Mutating a minibinder against a Halobacteriales peroxiredoxin

A phenylalanine on a surface loop is the landmark of this site on the thioredoxin-dependent peroxiredoxin from Halobacteriales. A 76-residue minibinder with three helices lies across it. All structures and binding effects described here are predictions, and experiments might disagree.

Target sequence: MVGTGDIAPDFTLRGTDGQMLTQYTLSEYTDEGFVILSFYMNDFSPVCSDQMCDLDDIELFQFEEDVTMFGISPDYVYSHREYSRQKGITFPLLSDTQFEVSKEYGVYDPELESGVRRALFLLDSERRVQFRWVAEDNWEAWDHGTTEALKEALDGLRA

Starting binder: GAEDAALLARLSQGPGGELGTPEEILAEAQQELANLQDEYENKAKPSGDRDDRESYEQKIKVVRALVERVQAIIDQ

A model of the two together, with the target as the first chain:
Amino acid sequence: MVGTGDIAPDFTLRGTDGQMLTQYTLSEYTDEGFVILSFYMNDFSPVCSDQMCDLDDIELFQFEEDVTMFGISPDYVYSHREYSRQKGITFPLLSDTQFEVSKEYGVYDPELESGVRRALFLLDSERRVQFRWVAEDNWEAWDHGTTEALKEALDGLRA
Amino acid sequence: GAEDAALLARLSQGPGGELGTPEEILAEAQQELANLQDEYENKAKPSGDRDDRESYEQKIKVVRALVERVQAIIDQ
């Protein structure tokens, strides 16, 4: 599993911001600043929606232009587009349909029905992991304290 | 016509129609719909998890609508 202090693997995935469908390459965004990756199970899942919406509220309110957030799940890019529109998620959603990125990050679990364990990674401009959260129970309710811990880690890195 | 081009552009937004021709988009979406239906019947429904089942039902609805729209464009 990719852990705190490790260099996170680069990737390119199809994705959408709810309007455009395009490809996203991680290193192009870490070159510009911090990146937050939010791994989730399924589009339209209430549990994942609470996670994604809570993270979106922080991005809109507290992040500046040097931070980018991505959601990642194995769902089809057209599913992502509709999910983003229905939930008002503003950050891009990326399609890891073959689980390649999930496997490289160590959040793939074939015993889970979704194949993906919910997780957060905060990456700095060298793609180094500065904060990591991984759900112990994939169905646990989203805890806003996790969002606050992420924000605290990010604030500690900004000088 | 122009309405058909605008509809397809909205369905596959990206540089120069990056997801392919209408026929290629249709084939991809049909395969995804079949995959979702199989996963729904063989994973989501047997699990008994209401959250998982509802998620698949919504995904199927979305992809079916895409298939129908692209098919209609092709049939014109």
């Amino acid at each position: 599993m990719v852990g705190t202090g490790d260099i996170a693997p680069d990737f390119t995935l199809r994705g959408t911001d709810g309007q455009m469908l395009t490809q996203y390459t991680l290193s192009e965004y870490t070159d510009e600043g911090f990146v937050i990756l939010s791994f989730y199970m399924n589009d339209f899942s209430p549990v994942c929606s609470d996670q994604m919406c809570d993270l979106d509220d922080i991005e809109l309110f507290q992040f500046e232009e040097d931070v980018t957030m991505f959601g990642i799940s194995p769902d089809y890019v057209y599913s992502h587009r509709e999910y983003s529109r229905q939930k008002g998620i503003t950050f891009p959603l990326l399609s890891d349909t073959q689980f390649e990125v999930s496997k490289e990050y160590g959040v793939y679990d074939p015993e889970l029905e979704s194949g993906v364990r919910r997780a957060l990674f905060l990456l700095d401009s060298e793609r180094r992991v500065q904060f990591r959260w991984v759900a112990e129970d994939n169905w646990e309710a989203w805890d806003h304290g996790t969002t606050e811990a992420l924000k605290e880690a990010l604030d500690g890195l900004r000088a | 016509g122009a309405e058909d081009a605008a509809l397809l552009a909205r369905l596959s937004q990206g540089p120069g129609g990056e997801l392919g021709t209408p026929e290629e988009i249709l084939a991809e979406a049909q395969q995804e719909l079949a995959n979702l239906q199989d996963e729904y019947e063989n994973k989501a429904k047997p699990s008994g998890d209401r959250d998982d089942r509802e998620s698949y039902e919504q995904k199927i609805k979305v992809v079916r609508a895409l298939v129908e729209r692209v098919q209609a464009i092709i049939d014109q």

That phenylalanine is the target's Phe44, and Gln58, Lys59 and Val62 of the binder's third helix gather around it. The same helix extends to the target's Trp139 in one direction and Tyr78 in the other, while the second helix meets the target's Arg14 and Tyr76. Each mutant is compared with the working design, the best sequence so far, which at first is the starting binder.

Leu66Val, in the third helix, is predicted to bind worse. Both side chains rest against the target's Tyr78, but the binder's Asp51 loses its contact with the target's Trp139 in the mutant. Valine is shorter than leucine and branches next to the backbone, so it may cover the ring less well and be less comfortable in a helix.

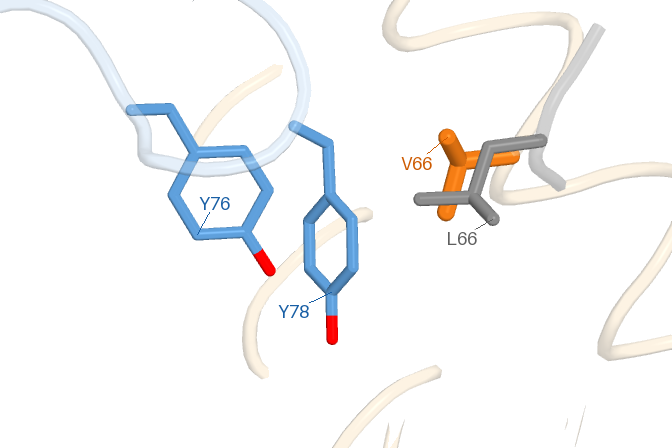
Leu66Val beside the target's Tyr76 and Tyr78, with the old side chain in gray, the new one in orange and target residues in blue. Throughout, dashed lines are the polar contacts of just the one model drawn; a bond that most other predictions lack is treated as absent in the text.

Lys59His, in the middle of that helix, ranks far worse. The lysine forms a salt bridge with the target's Asp75, hydrogen bonds to Asn42 and lies along Asp43 and Phe44. The mutant cannot be placed reliably on the target, so its contacts are unknown. Histidine is shorter and mostly neutral, and probably cannot deliver a positive charge to this acidic spot.

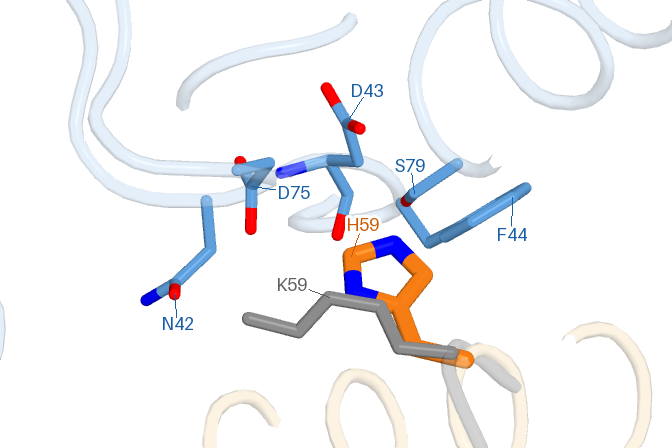
Lys59His laid onto the earlier design's pose, with the target's Asn42, Asp43, Phe44, Asp75 and Ser79.

Leu66Gln is computed to be strongly unfavorable. Leucine offers a nonpolar surface to the target's Tyr78, whereas the glutamine mutant has no dependable bound arrangement. An amide is costly to take out of water unless it finds hydrogen bond partners, which may make it a poor substitute against this ring.

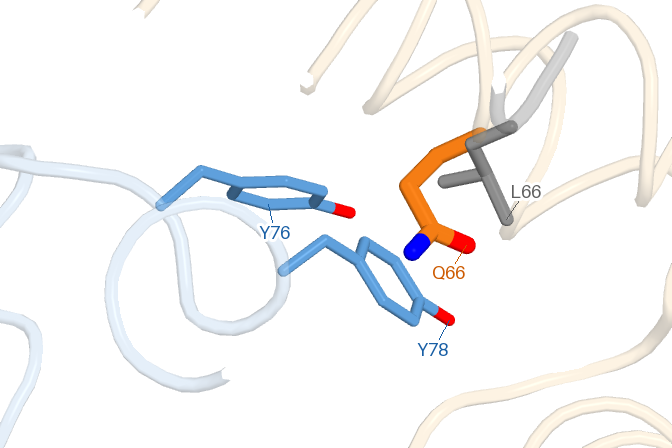
Leu66Gln with the target's Tyr76 and Tyr78.

Gly14Phe, in the loop after the first helix, and Glu32Tyr, in the second helix, together rank worse. Gly14 has no lasting contact with the target, while Glu32 leans on the target's Tyr76. Where the two new rings would sit is uncertain. Lost loop flexibility or crowding near the target's tyrosine could be responsible, but the two effects cannot be separated.

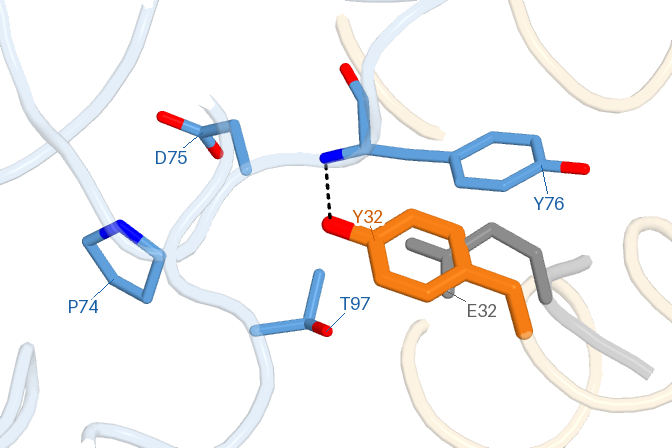
Glu32Tyr near the target's Pro74, Asp75, Tyr76 and Thr97.

The calculation heavily disfavors Gln13Met, in the same binder loop. The glutamine only grazes the target's Met20 and Leu21, and the methionine mutant yields no trustworthy model of the complex. Those faint contacts do not explain so large a drop.

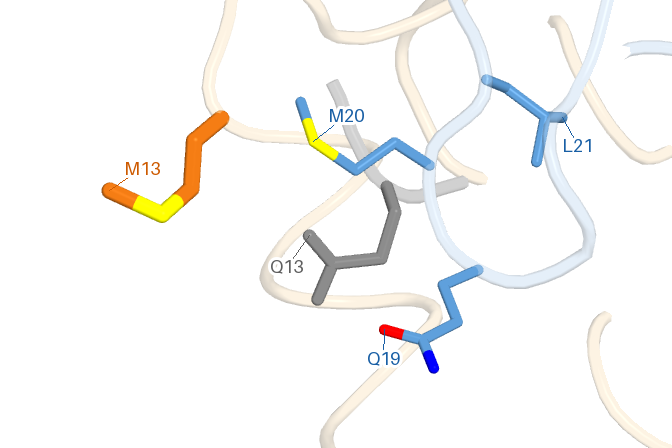
Gln13Met superimposed on the earlier design's pose, near the target's Gln19, Met20 and Leu21.

With Ser55Asn, in the third helix, the design is predicted to bind far worse. Serine hydrogen bonds to the backbone of the target's Ser45, and with asparagine the binder's placement becomes unclear. A bond from so short a side chain implies a close approach, and a larger group may be unable to reproduce its geometry, even if it is also polar.

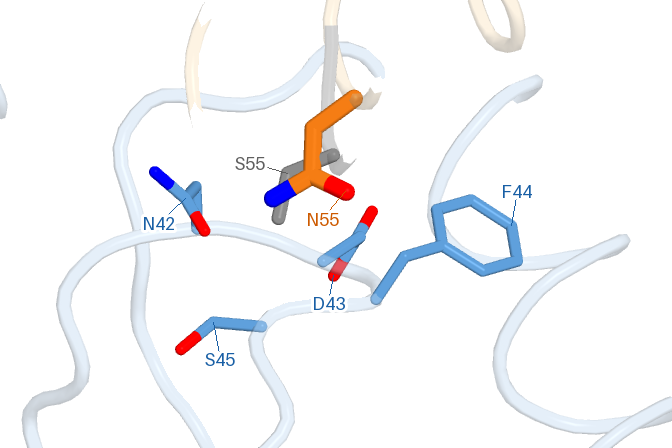
Ser55Asn beside the target's Asn42, Asp43, Phe44 and Ser45.

The pair Glu32Gln and Ser55Gly is far inferior by the score. The first removes the charge from a side chain lying against the target's Tyr76, and the second removes the hydroxyl that bonds to the target's Ser45. No reliable complex emerges. Glycine also tends to loosen a helix, although neither mutation can be blamed individually.

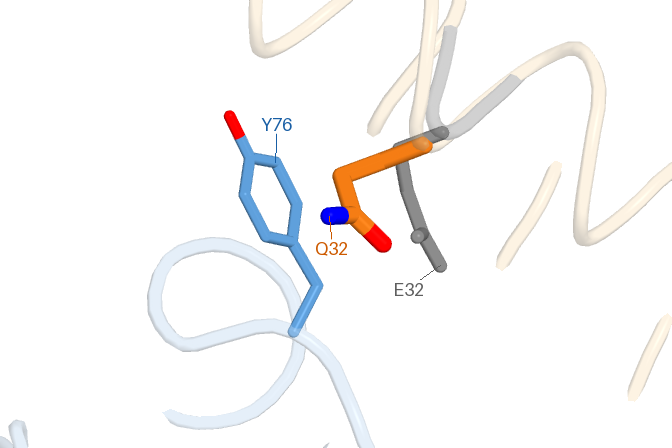
Glu32Gln laid onto the earlier design's pose, next to the target's Tyr76.

Glu28Lys, in the second helix, ranks much worse. The glutamate makes a salt bridge with the target's Arg14, and it both touches and hydrogen bonds to Tyr76. The mutant's position on the target is unresolved, but the likely trouble is electrostatic, since lysine would present a positive charge to a positive arginine.

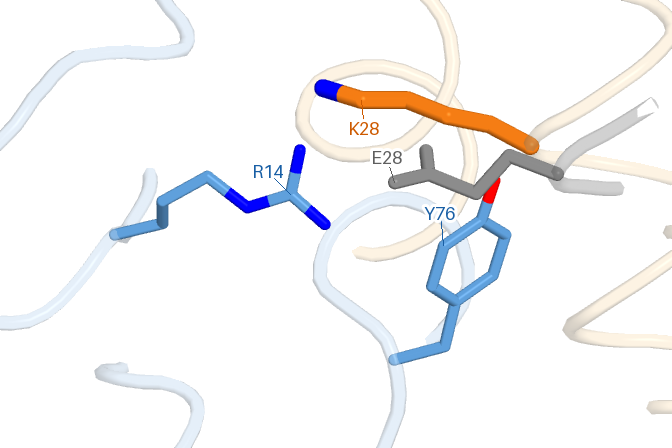
Glu28Lys superimposed on the earlier design's pose, with the target's Arg14 and Tyr76.

Glu28Asp is computed to be highly unfavorable in this working design. The charge stays, but the side chain is one carbon shorter, and no convincing bound structure results. With the rest of the binder as it stands, aspartate may be unable to engage the target's Arg14 and Tyr76 together as glutamate does.

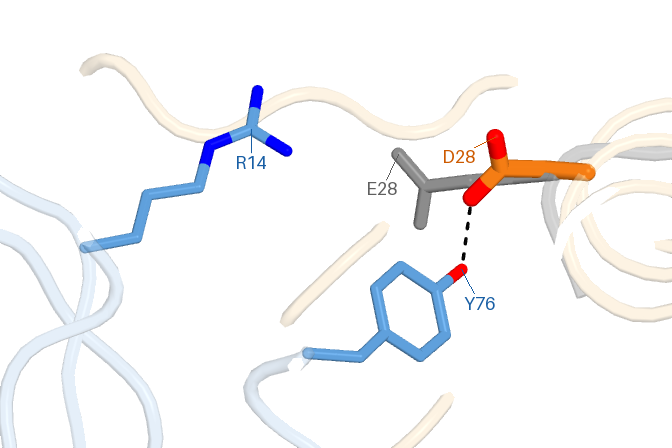
Glu28Asp with the target's Arg14 and Tyr76.

Gly14Met combined with Glu32Ile is predicted to bind much worse. A loop glycine with no regular partner gains a side chain, and the glutamate against the target's Tyr76 becomes a branched hydrocarbon. The model is too uncertain to show new contacts. As with the earlier pair at these positions, simply adding hydrophobic surface does not appear to help.

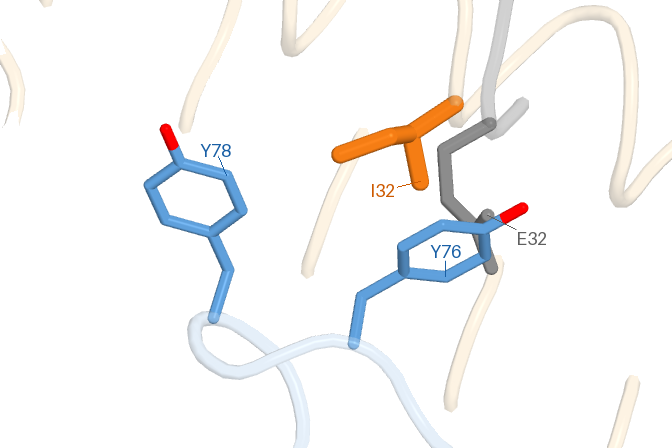
Glu32Ile beside the target's Tyr76 and Tyr78.

Arg10Ala, in the first helix, and Asp49Asn, in the loop before the third, together rank far better. Arg10 only brushes the target's Arg81, whereas Ala10 makes a hydrogen bond from backbone to backbone with the target's Leu21. Asn49 lies against the target's Trp139 as the aspartate does, and the binder's Asp51 gains a contact with the target's Val47. Removing a bulky positive residue near another arginine may let the first helix settle closer, while neutralizing position 49 may ease repulsion from an acidic target. Their shares of the gain are unknown, and both enter the working design.

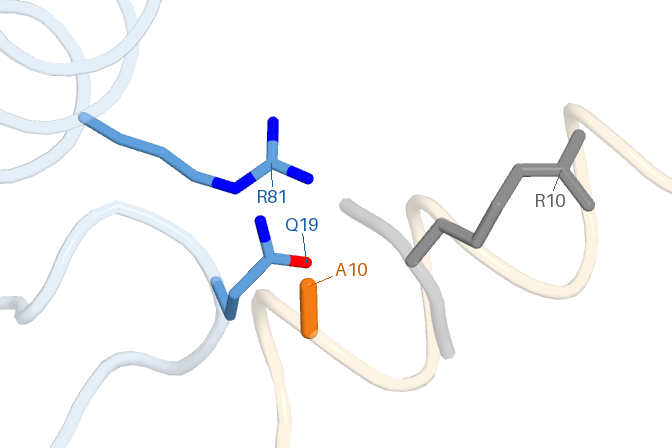
Arg10Ala with the target's Gln19 and Arg81.

Gln58Ala with Leu66His, both in the third helix, is disfavored by the calculation. Position 58 still touches the target's Phe44 and position 66 still touches Tyr78, but the backbone bond between the binder's Ala10 and the target's Leu21 disappears. A smaller residue at one position and a more polar one at the other may alter how the whole binder sits.

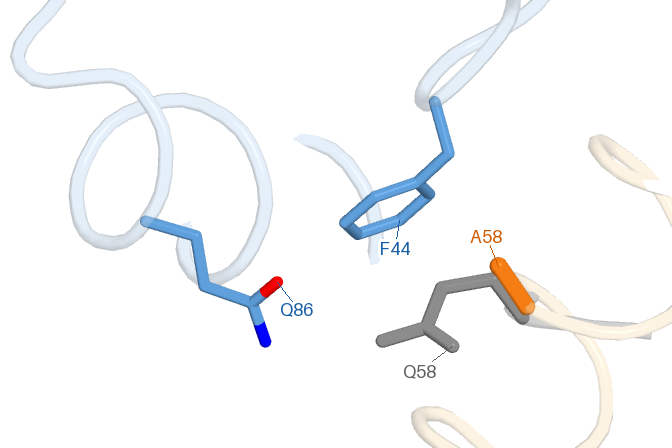
Gln58Ala next to the target's Phe44 and Gln86.

Glu28Asp, now made in the presence of Ala10 and Asn49, is predicted to bind better. Aspartate keeps the salt bridge with the target's Arg14, but its hydrogen bond and packing move from Tyr76 to Tyr78. The binder's Ala29 and Val63 also come against Tyr78, and its Lys59 reaches the target's Ser79, while its Asp51 gives up both a hydrogen bond and packing with the target's Val47.

This mutation is carried forward, although it ranks far worse in the starting binder. The changes at positions 10 and 49 presumably permit a seating in which the shorter acid fits. The value of a mutation can thus depend on residues far away in the sequence.

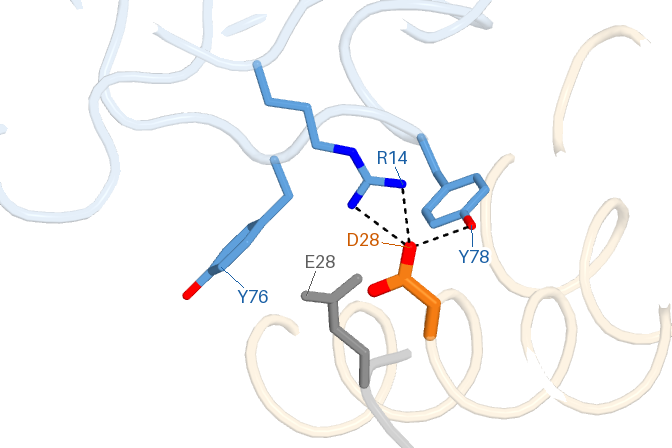
Glu28Asp among the target's Arg14, Tyr76 and Tyr78.

Gly20Leu, in the loop between the first two helices, is superior by the score and joins the working design. Glycine has no consistent contact here, and leucine makes only a glancing one with the target's Arg14. That hardly accounts for the gain. Leucine may also restrict the loop's motion, but the contacts do not establish this.

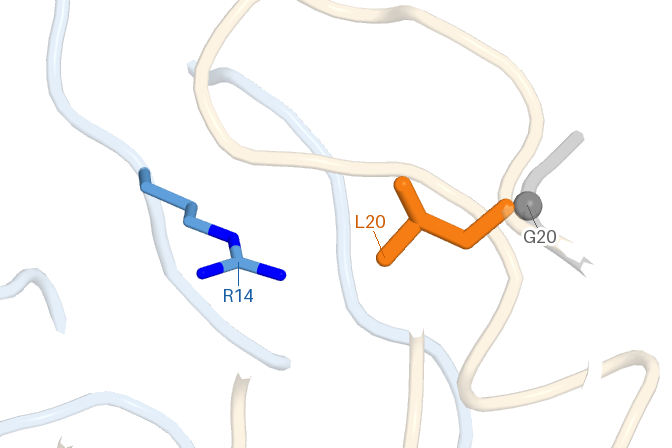
Gly20Leu near the target's Arg14.

Ser55Arg and Gln58Phe, a turn apart on the third helix, are together computed to be very unfavorable. Ser55 touches the target's Asn42 and bonds to the backbone of Ser45, whereas arginine only hydrogen bonds to Asn42. Phe58 keeps the glutamine's contact with the target's Phe44. Nearby, the binder's Asn49 and Asp51 both leave the target's Trp139, and its Asp52 loses a hydrogen bond to Asn42. The added bulk plausibly pries this end of the helix away.

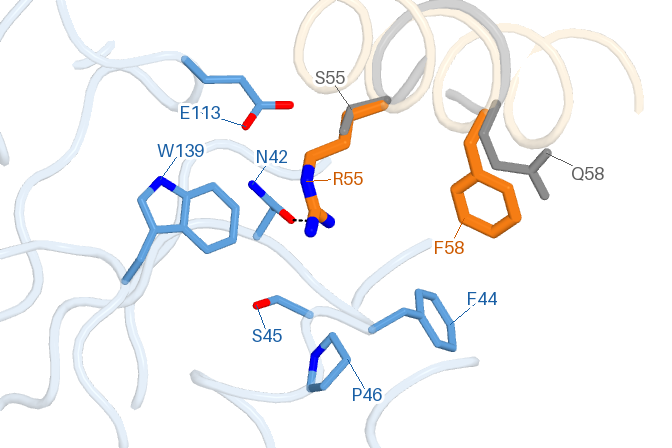
Ser55Arg and Gln58Phe with the old binder laid onto the new pose, among the target's Asn42, Phe44, Ser45, Pro46, Glu113 and Trp139.

Gln58Glu ranks about the same as the working design, which keeps its glutamine. Glutamate has nearly the same shape, stays against the target's Phe44 and adds a hydrogen bond to Gln86. The cost of partly burying a charge may cancel whatever that bond provides.

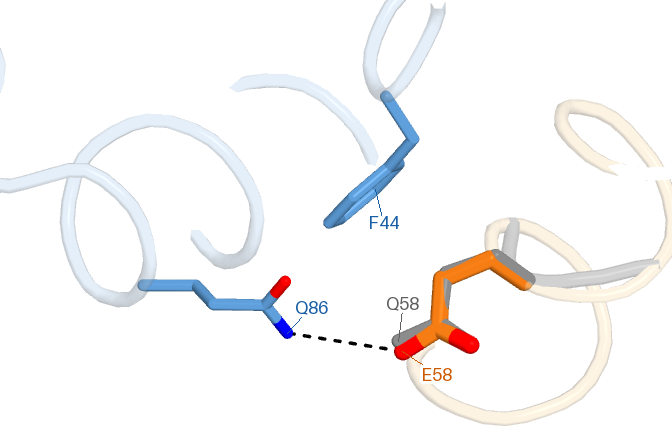
Gln58Glu with the target's Phe44 and Gln86.

Leu11Ile in the first helix, paired with Ala29Leu in the second, is predicted to bind worse. Isoleucine meets the same target residues as leucine, namely Leu21, Tyr78 and Arg81, and position 29 remains against Tyr78. The unchanged partners leave the result unexplained, though different branching or extra bulk could disturb the fit around that tyrosine.

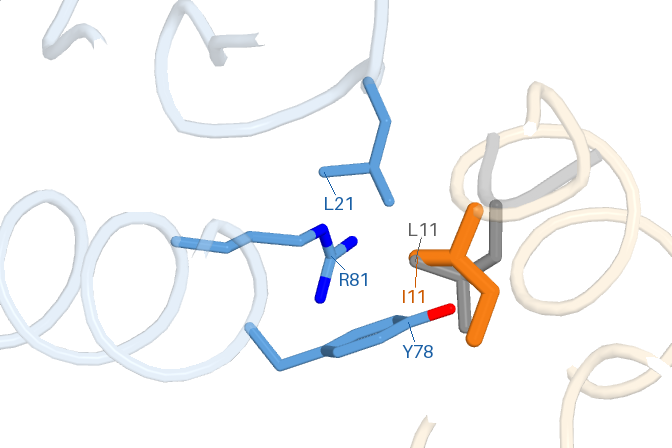
Leu11Ile beside the target's Leu21, Tyr78 and Arg81.

The best design overall carries Arg10Ala, Gly20Leu, Glu28Asp and Asp49Asn. It ranks far better than the starting binder, and its interface is predicted with confidence.

Final binder: GAEDAALLAALSQGPGGELLTPEEILADAQQELANLQDEYENKAKPSGNRDDRESYEQKIKVVRALVERVQAIIDQ

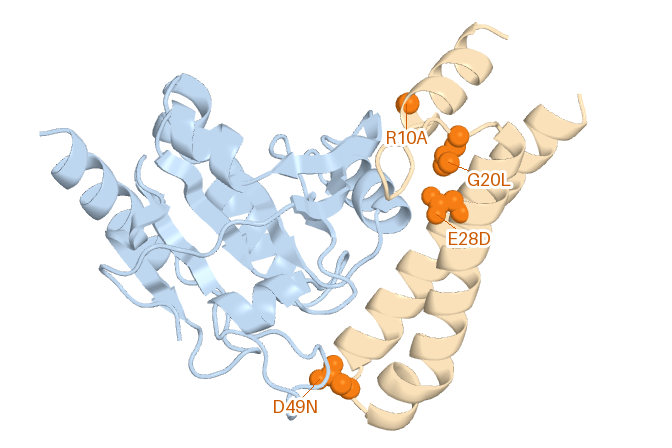
The whole final complex, with the target in pale blue, the binder in pale orange and side chains that differ from the start as orange spheres.

Against this target, the predictions favor a binder with two charged anchors. Lys59 supplies a long positive side chain to the target's Asp75, and an acid at position 28 pairs with the target's Arg14. Aspartate is preferred there once Ala10 and Asn49 are present, and glutamate in the starting binder. The target's Tyr78 is surrounded by the binder's nonpolar Leu11, Ala29, Val63 and Leu66, with leucine preferred over valine or glutamine at 66. The binder's Glu32, Asn35, Leu36 and Glu39 cover the neighboring Tyr76.

Along the target's Phe44 loop, the calculation favors a small hydroxyl at binder position 55 and accepts either glutamine or glutamate at 58. At the edges it favors leucine at 20, and a small residue at 10 together with a neutral one at 49. The changes to avoid, by these predictions, are a positive charge at 28, loss of the lysine at 59, a larger side chain at 55, methionine at 13, and hydrophobic replacements at 14 and 32 together.